Shaping a minibinder against a bacterial ester cyclase

The starting design is a helical minibinder of 85 residues that lies across a sheet and an adjoining helix of its target, an ester cyclase from Bradyrhizobium niftali, possibly one domain of that protein. All structures and changes in binding here are predictions, not measurements.

Target: MTSAHQLALNEEIVRELYTCIQANRADRFEALVSTEHVDHSNGRHGPAGFAAAVANLHNAYSNFRIELETVVAADDLVVIQWHETGLHTGQFFNLKPTNQPFEARGLNMYRLAHGKIVDSWIAVDPKTFRAQQLAQATLRDAT

Starting design: SKKIKKLKKLFKKKFKKLKKQAKDGDLDIDDVMEVIKTAIEASKGVPNSSEKKKVLLKFIPYVFALVALYIYFFDDFDNFDLDFD

Structure prediction before any mutation:
Amino acid sequence: MTSAHQLALNEEIVRELYTCIQANRADRFEALVSTEHVDHSNGRHGPAGFAAAVANLHNAYSNFRIELETVVAADDLVVIQWHETGLHTGQFFNLKPTNQPFEARGLNMYRLAHGKIVDSWIAVDPKTFRAQQLAQATLRDAT
Amino acid sequence: SKKIKKLKKLFKKKFKKLKKQAKDGDLDIDDVMEVIKTAIEASKGVPNSSEKKKVLLKFIPYVFALVALYIYFFDDFDNFDLDFD
């Protein structure tokens, strides 16, 4: 059973996580993310896997900003809706840099245990995905 | 329990609605978030238990999986069913 106090602590852990994601504070992820952590959407493991994913974002997007639009906690779960922006100046997986403003939205769910994140799920907004595809097509046509 | 059965029924109804939106090409992240918020609000009226936790940890990850299916595969959604049994 999760107390009201523990619900508030879990929410604050996730809010701190996003402060650290925005600032690329890889040194902080061992404190916030369990060694047993699994990202169920991309298969990454542990704090090092989490840090690598965040580093990829910062490598691809200059002036990276991310904020939480909605945060909902229940039991050991925290579900958030996020909004991120930046300038697309680097490679991101198969997405070539456009050198144009970037915007994305999505949802993540986190499960917490013993004050650390132990599971993650990620869902990117389909509109974000389609906008990225269009931007890549436009880039190909201009070259 | 009766409350758990009612929760499962609500979740199955909401999941079917999202599947229809996905099949129709209308799946929107704001609608997905509203379904998740509704699920969490409904769960607050149900006593905390391992049974309630199992229902939430089945439902919400399935919603995330549906979004991924919609984005990457565009396949037959009729075979992607939420089942608590």
């Amino acid at each position: 059973m999760t107390s009201a106090h523990q619900l508030a602590l879990n929410e604050e852990i996730v809010r701190e996580l996003y402060t650290c994601i925005q600032a690329n504070r890889a040194d902080r992820f061992e404190a916030l993310v369990s060694t047993e952590h699994v990202d169920h959407s991309n298969g990454r493991h542990g704090p090092a896997g989490f840090a690598a994913a965040v580093a990829n974002l910062h490598n691809a997007y200059s002036n990276f900003r991310i904020e939480l639009e909605t945060v909902v906690a229940a039991d050991d779960l925290v579900v958030i809706q996020w909004h991120e922006t930046g300038l697309h100046t680097g490679q991101f997986f198969n997405l070539k840099p456009t050198n144009q403003p970037f915007e994305a939205r999505g949802l993540n769910m986190y499960r917490l245990a013993h004050g650390k994140i132990v599971d993650s799920w990620i869902a990117v907004d389909p509109k974000t995905f389609r906008a990225q595809q269009l931007a890549q097509a436009t880039l190909r046509d201009a070259t | 329990s009766k409350k758990i059965k009612k929760l499962k029924k609500l979740f199955k109804k909401k999941f079917k609605k999202l599947k229809k939106q996905a099949k129709d090409g209308d799946l929107d992240i704001d609608d997905v978030m509203e379904v998740i918020k509704t699920a969490i609000e409904a769960s607050k009226g149900v006593p905390n238990s391992s049974e309630k936790k199992k229902v939430l940890l089945k439902f919400i990850p399935y919603v995330f999986a549906l979004v991924a299916l919609y984005i990457y595969f565009f396949d037959d959604f009729d075979n992607f069913d939420l089942d608590f049994d």

The binder's second helix places Ile29, Met33, Ile36 and Ile40 along the target's sheet. Its third helix sets Phe64 against the strands carrying target Leu107 and Trp121, then reaches target Pro126 and Phe129. Each mutant is built from and compared with the incumbent, the best design so far. Replaced residues always belong to the binder, and the residues they touch to the target.

What happens on changing isoleucine 71 to tyrosine?

Result: The replacement is expected to reduce affinity. Tyr71 touches target Pro126 and Phe129 as isoleucine does, but binder Tyr72 loses Phe129. The larger ring may displace its neighbor from this nonpolar patch.

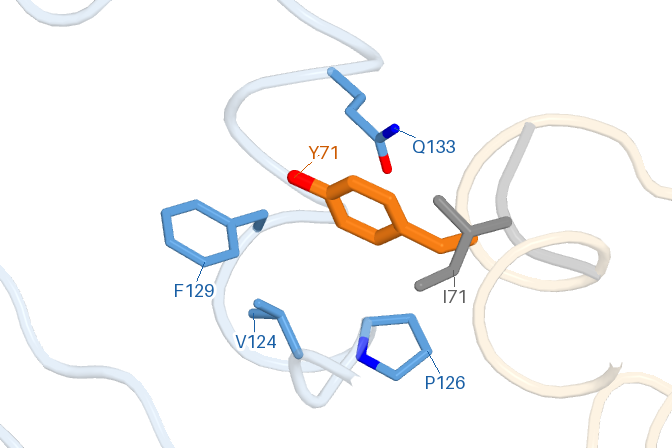
Isoleucine 71 to tyrosine near Pro126 and Phe129, with the old side chain gray, the new one orange and target residues blue. Each close-up shows one of several predicted models, with close polar atoms joined by dashes; the discussion ignores those that don't recur across predictions.

What about leucine 57 to methionine, isoleucine 60 to leucine and valine 67 to alanine, all in the third helix?

Result: This mutant scores far below the incumbent. Met57 trades target Arg111 for Met109, Leu60 keeps Met109, and the smaller Ala67 loses Pro126. The binder docks differently, so even conservative replacements may jointly upset the fit.

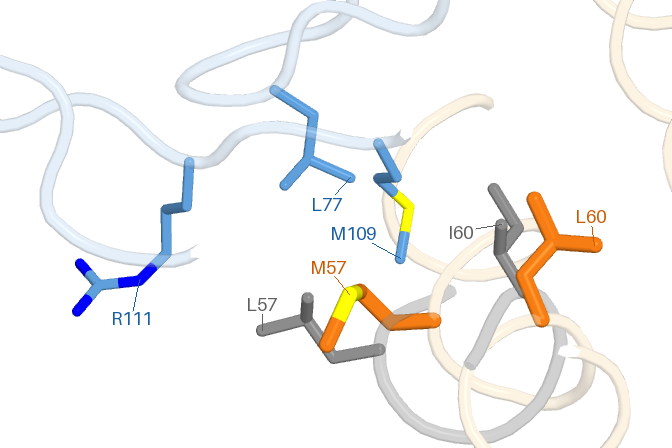
Leucine 57 to methionine and isoleucine 60 to leucine, with target Leu77, Met109 and Arg111.

How does phenylalanine 64 to tyrosine fare?

Result: It is computed to be strongly unfavorable. Tyr64 retains most of the ring's contacts, loses target Ile122 and hydrogen bonds to the backbone of Asn108 and Met109. Those bonds may not repay the cost of taking a hydroxyl out of water and fitting it into a snug site.

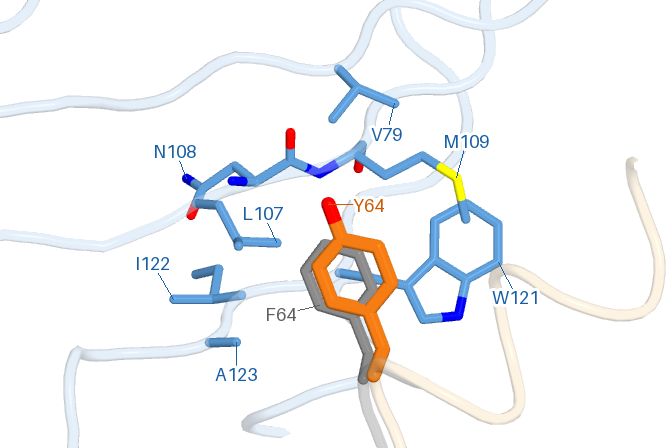
Phenylalanine 64 to tyrosine among target Leu107, Asn108, Met109 and Trp121.

What follows from leucine 27 to isoleucine, in the loop before the second helix?

Result: A large drop in affinity is expected. Either side chain only grazes the target around Pro126. Elsewhere, binder Asp26 gains a salt bridge to target Arg130, while binder Lys53 loses one to target Asp76. These contacts do not readily explain so large an effect.

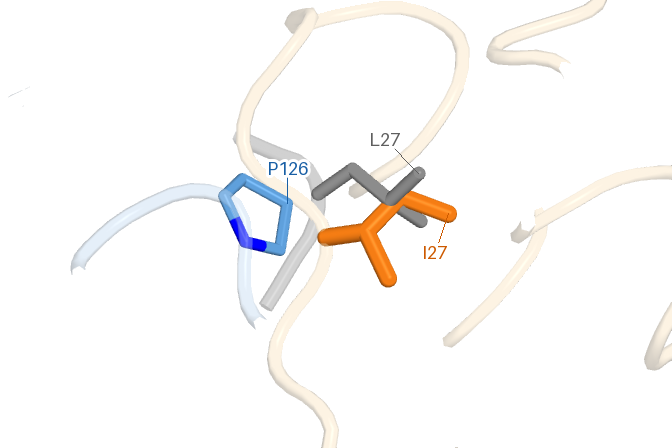
Leucine 27 to isoleucine beside target Pro126.

How do isoleucine 36 to methionine, phenylalanine 64 to valine and isoleucine 71 to valine do together?

Result: They score well below the incumbent. In a different binding orientation, Met36 moves from target Val79 to Leu107 and Ala123, Val64 keeps only Trp121 and Ile122, and Val71 loses Phe129. Lost nonpolar bulk is a plausible cause, though no replacement is isolated.

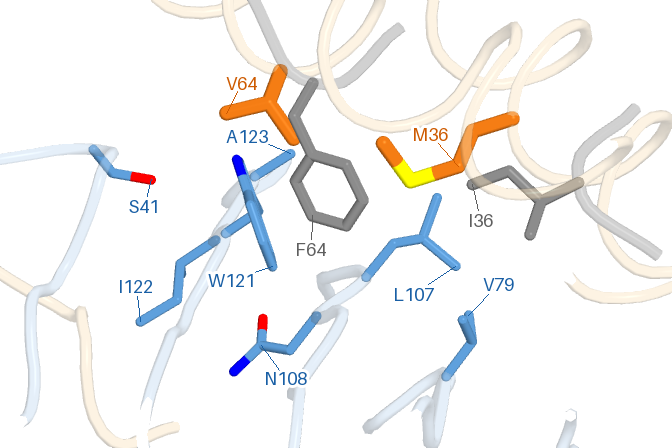
Phenylalanine 64 to valine and isoleucine 36 to methionine, with target Val79, Leu107 and Trp121.

And isoleucine 36 to tryptophan, valine 67 to tyrosine and tyrosine 72 to leucine?

Result: The combination is computed to be highly unfavorable. The binder sits differently, with Trp36 on target Leu107 and Asn108 instead of Val79. Tyr67 gives up Pro126 and hydrogen bonds to the Val124 backbone, while Leu72 loses Phe129. The new rings may be too bulky for the original arrangement.

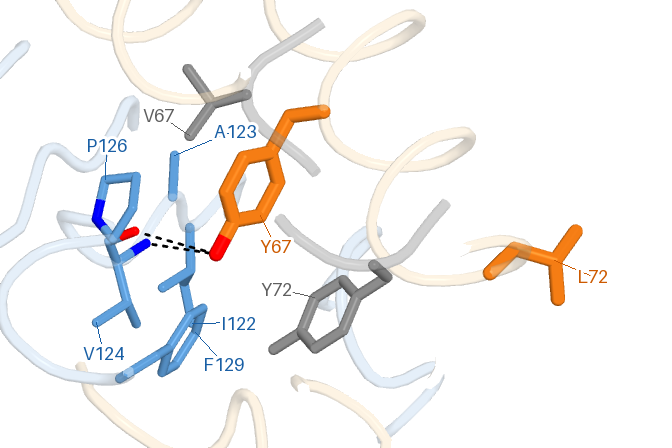
Valine 67 to tyrosine and tyrosine 72 to leucine, with target Val124, Pro126 and Phe129.

What does phenylalanine 77 to leucine do in the binder's fourth helix?

Result: It is expected to enhance affinity, and this mutant becomes the incumbent. Neither side chain makes lasting contact with the target, so the interface offers no explanation. Leucine favors helices and may help the binder's own fold.

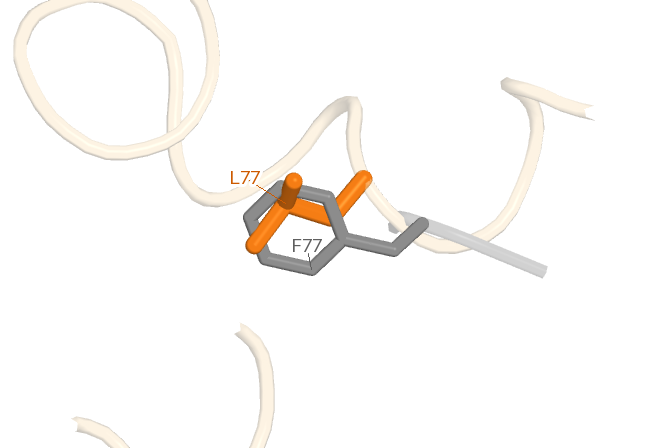
Phenylalanine 77 to leucine, with no target residue close enough to draw.

What if three positions become aromatic: isoleucine 36 to phenylalanine, isoleucine 40 to phenylalanine and proline 61 to phenylalanine?

Result: The mutant scores about level with the incumbent, which stays. Phe36 adds target Leu107 and Met109, and Phe40 adds Leu77 and Met109. Phe61 merely brushes Trp121, however, and binder Leu57 and Val67 each lose a partner. Gains and losses may cancel.

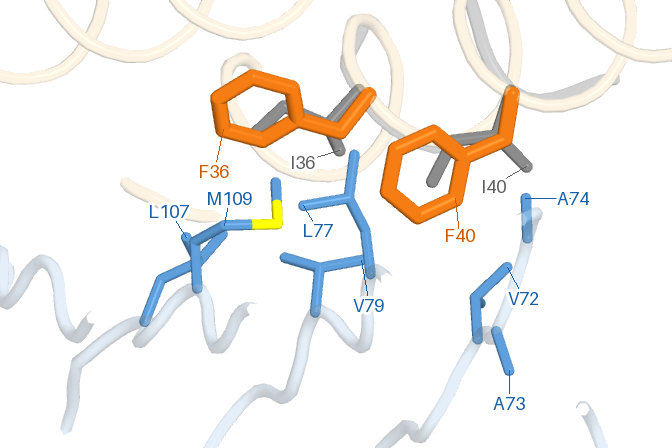
Isoleucine 40 to phenylalanine and isoleucine 36 to phenylalanine, with target Val72, Val79 and Met109.

How do leucine 57 to phenylalanine, proline 61 to alanine and tyrosine 72 to phenylalanine perform?

Result: The set is computed to be favorable, and all three join binder Leu77 in the new incumbent. Phe57 extends from target Leu77 to Met109, Arg111 and Trp121. Ala61 largely withdraws from Met109 and Trp121, and Phe72 keeps Phe129. Binder Lys52 also gains a salt bridge to target Asp75. The ring at 57 may cover what proline vacates, while alanine restores a helical backbone hydrogen bond, but the credit cannot be divided.

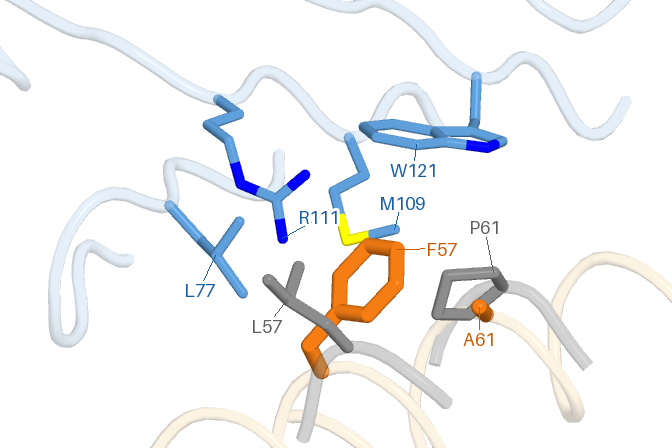
Leucine 57 to phenylalanine and proline 61 to alanine, with target Leu77, Met109, Arg111 and Trp121.

What is the effect of isoleucine 40 to leucine?

Result: Affinity is expected to fall. Both isomers rest on target Val72 and Ala74, and binder Asp28 even gains a salt bridge to target Lys127. The contacts leave the loss unexplained, though side-chain shape may matter.

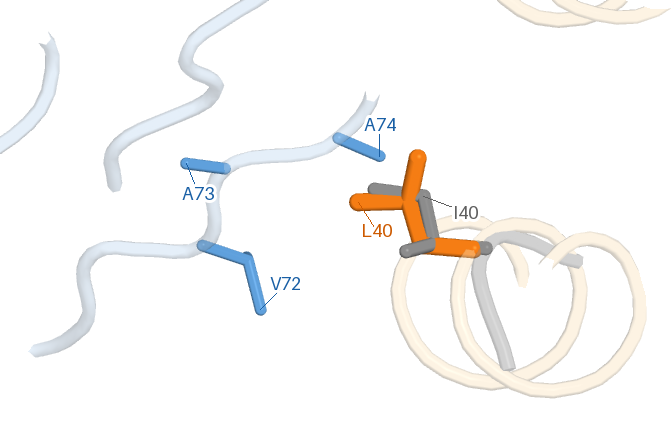
Isoleucine 40 to leucine beside target Val72 and Ala74.

What comes of lysine 52 to alanine, alanine 61 to isoleucine and phenylalanine 64 to aspartate?

Result: This mutant scores far below the incumbent. Ala52 loses the salt bridge to target Asp75, Ile61 reaches Trp121, and Asp64 makes only glancing contact where the ring packed broadly. A charge on this nonpolar surface is a likely contributor, though not tested alone.

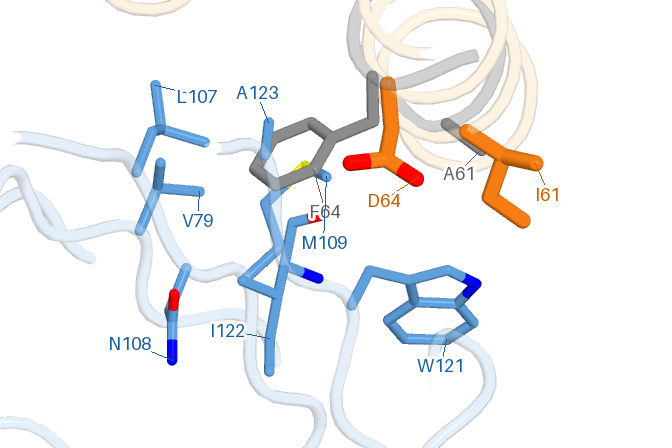
Phenylalanine 64 to aspartate and alanine 61 to isoleucine, with target Leu107, Met109 and Trp121.

What about aspartate 30 to tyrosine, lysine 52 to tyrosine and leucine 56 to histidine?

Result: Together they are expected to reduce affinity sharply. Tyr30 loses the hydrogen bond to target Gln81. Salt bridges from positions 30 and 52, to target Arg105 and Asp75 respectively, become hydrogen bonds, and His56 stays peripheral like the leucine. Neutral rings may be poor substitutes for complementary charges.

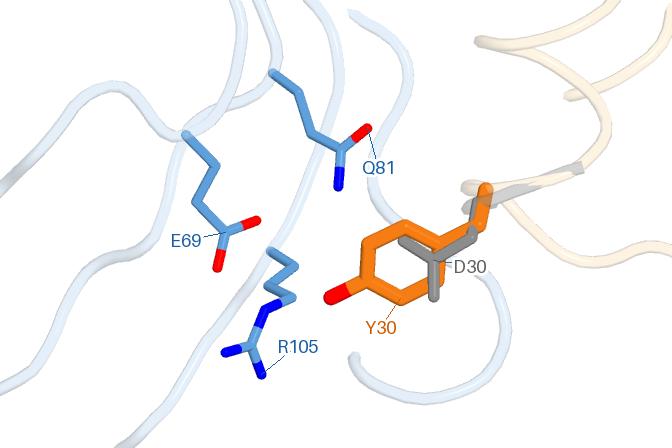
Aspartate 30 to tyrosine near target Gln81 and Arg105.

How do lysine 52 to arginine, lysine 53 to proline and isoleucine 71 to leucine compare?

Result: Predicted affinity is essentially unchanged, and the incumbent remains. Arg52 preserves the salt bridge to target Asp75, Pro53 still touches that residue, and Leu71 keeps Pro126 and Phe129. Retaining the charge at 52 and an aliphatic group at 71 may explain the tolerance, despite some contacts lost elsewhere.

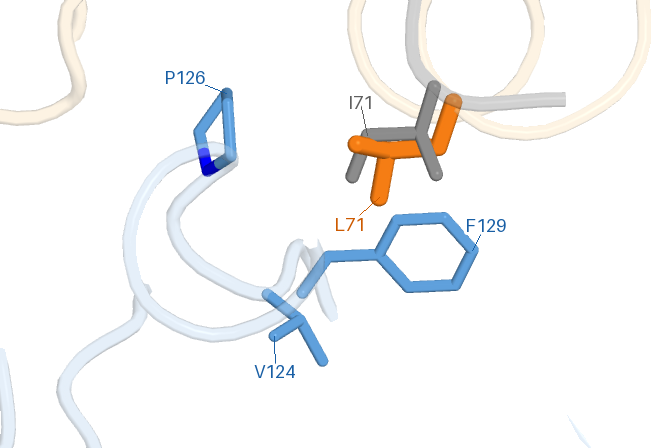
Isoleucine 71 to leucine beside target Pro126 and Phe129.

What happens with aspartate 30 to asparagine, isoleucine 40 to aspartate and phenylalanine 64 to aspartate?

Result: The outcome is computed to be very unfavorable. No reliable binding arrangement emerges, so new contacts cannot be assigned. The mutant removes the charge that paired with target Arg105 and introduces charges at positions that faced nonpolar Val72 and Leu107, all plausibly costly.

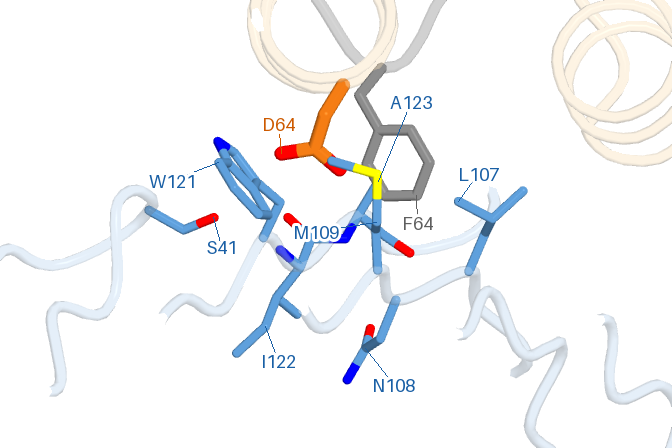
Phenylalanine 64 to aspartate, with target Leu107, Met109 and Trp121.

How does phenylalanine 64 to tryptophan turn out?

Result: It scores below the incumbent. Trp64 touches the same target residues, but binder Ile60 loses target Val79 and the salt bridge from binder Lys52 disappears. The larger ring may nudge the helix outward. Alongside the tyrosine mutant, this suggests a site closely matched to phenylalanine.

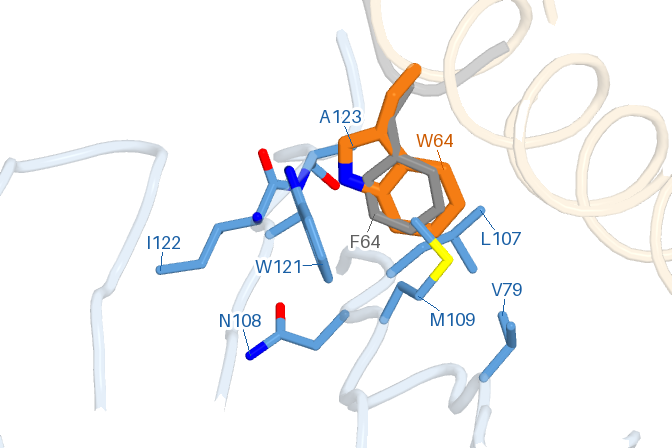
Phenylalanine 64 to tryptophan among target Val79, Leu107, Met109 and Trp121.

What does isoleucine 36 to valine change?

Result: The two designs score about alike, so the incumbent is kept. Val36 still meets target Val79, suggesting that the extra carbon contributes little. Binder Val32 loses target Leu107, while binder Asp28 pairs with target Lys127.

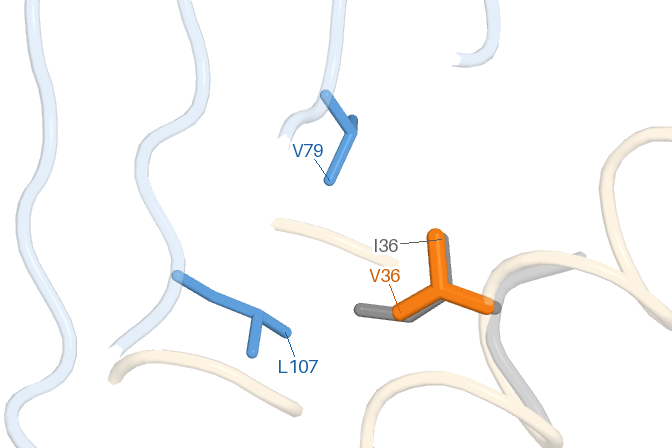
Isoleucine 36 to valine near target Val79 and Leu107.

And isoleucine 29 to tryptophan, early in the second helix?

Result: Affinity is expected to drop substantially. Trp29 spreads beyond target Leu107 and Asp125 to Gly106, Ala123, Val124 and Pro126. Yet binder Asp30 loses its hydrogen bond to target Gln81, and binder Phe64 loses target Val79. The bulky ring may gain contact at the expense of the surrounding fit.

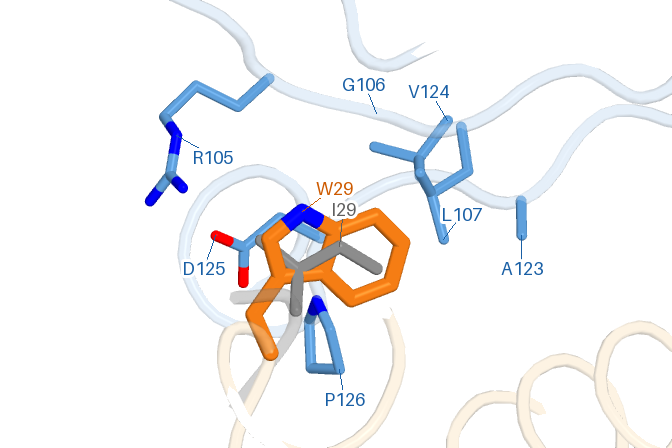
Isoleucine 29 to tryptophan, with target Gly106, Leu107, Asp125 and Pro126.

What follows from isoleucine 29 to arginine, isoleucine 36 to phenylalanine and isoleucine 60 to valine?

Result: The mutant is computed to be markedly unfavorable. The binder shifts, leaving Arg29 just skimming target Val72, Phe36 on Leu77 and Met109, and Val60 on Trp121, each away from its former partners. Binder Asp30 loses its salt bridge. A long, charged side chain may suit the Leu107 patch poorly, though its effect is not isolated.

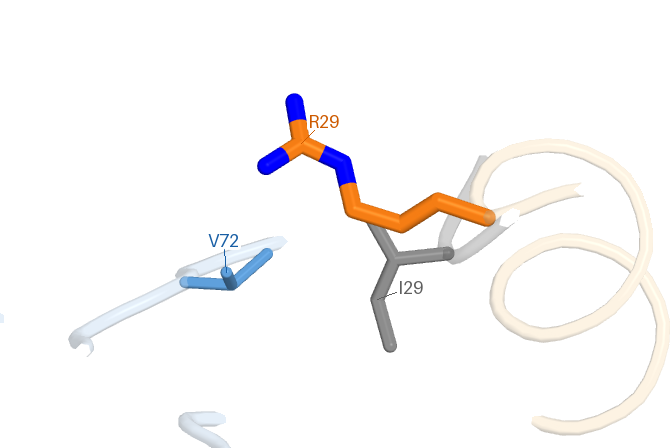
Isoleucine 29 to arginine with target Val72, the old binder overlaid on the new pose.

The best design carries phenylalanine 77 to leucine, leucine 57 to phenylalanine, proline 61 to alanine and tyrosine 72 to phenylalanine. It scores far above the start, with a confidently predicted interface.

Final design: SKKIKKLKKLFKKKFKKLKKQAKDGDLDIDDVMEVIKTAIEASKGVPNSSEKKKVLFKFIAYVFALVALYIFFFDDLDNFDLDFD

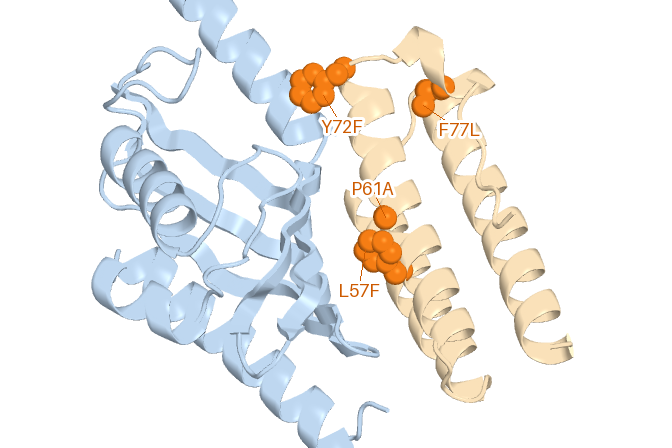
The final complex, with the target pale blue, the binder pale orange and side chains that differ from the start as orange spheres.

For this target, the predictions favor a close nonpolar fit centered on binder Phe64, against target Leu107, Met109 and Trp121. Compact aliphatic residues surround it, with isoleucine preferred over tryptophan at 29 and over leucine at 40, and either isoleucine or valine at 36. Binder Met33, never varied, also covers the sheet. Phe57, Ala61 and Phe72 are favored as a set, and isoleucine or leucine appears to suit position 71, facing target Pro126 and Phe129.

At the edges, the favored designs pair binder Asp30 with target Arg105 and a positive residue at binder position 52 with target Asp75, although neither pairing is tested alone. Away from the interface, leucine is preferred to phenylalanine at binder position 77, and to isoleucine at 27 on its fringe. The predictions argue against charges on the nonpolar face, extra bulk at 29, 64 or 71, and treating added contacts as proof of a better fit.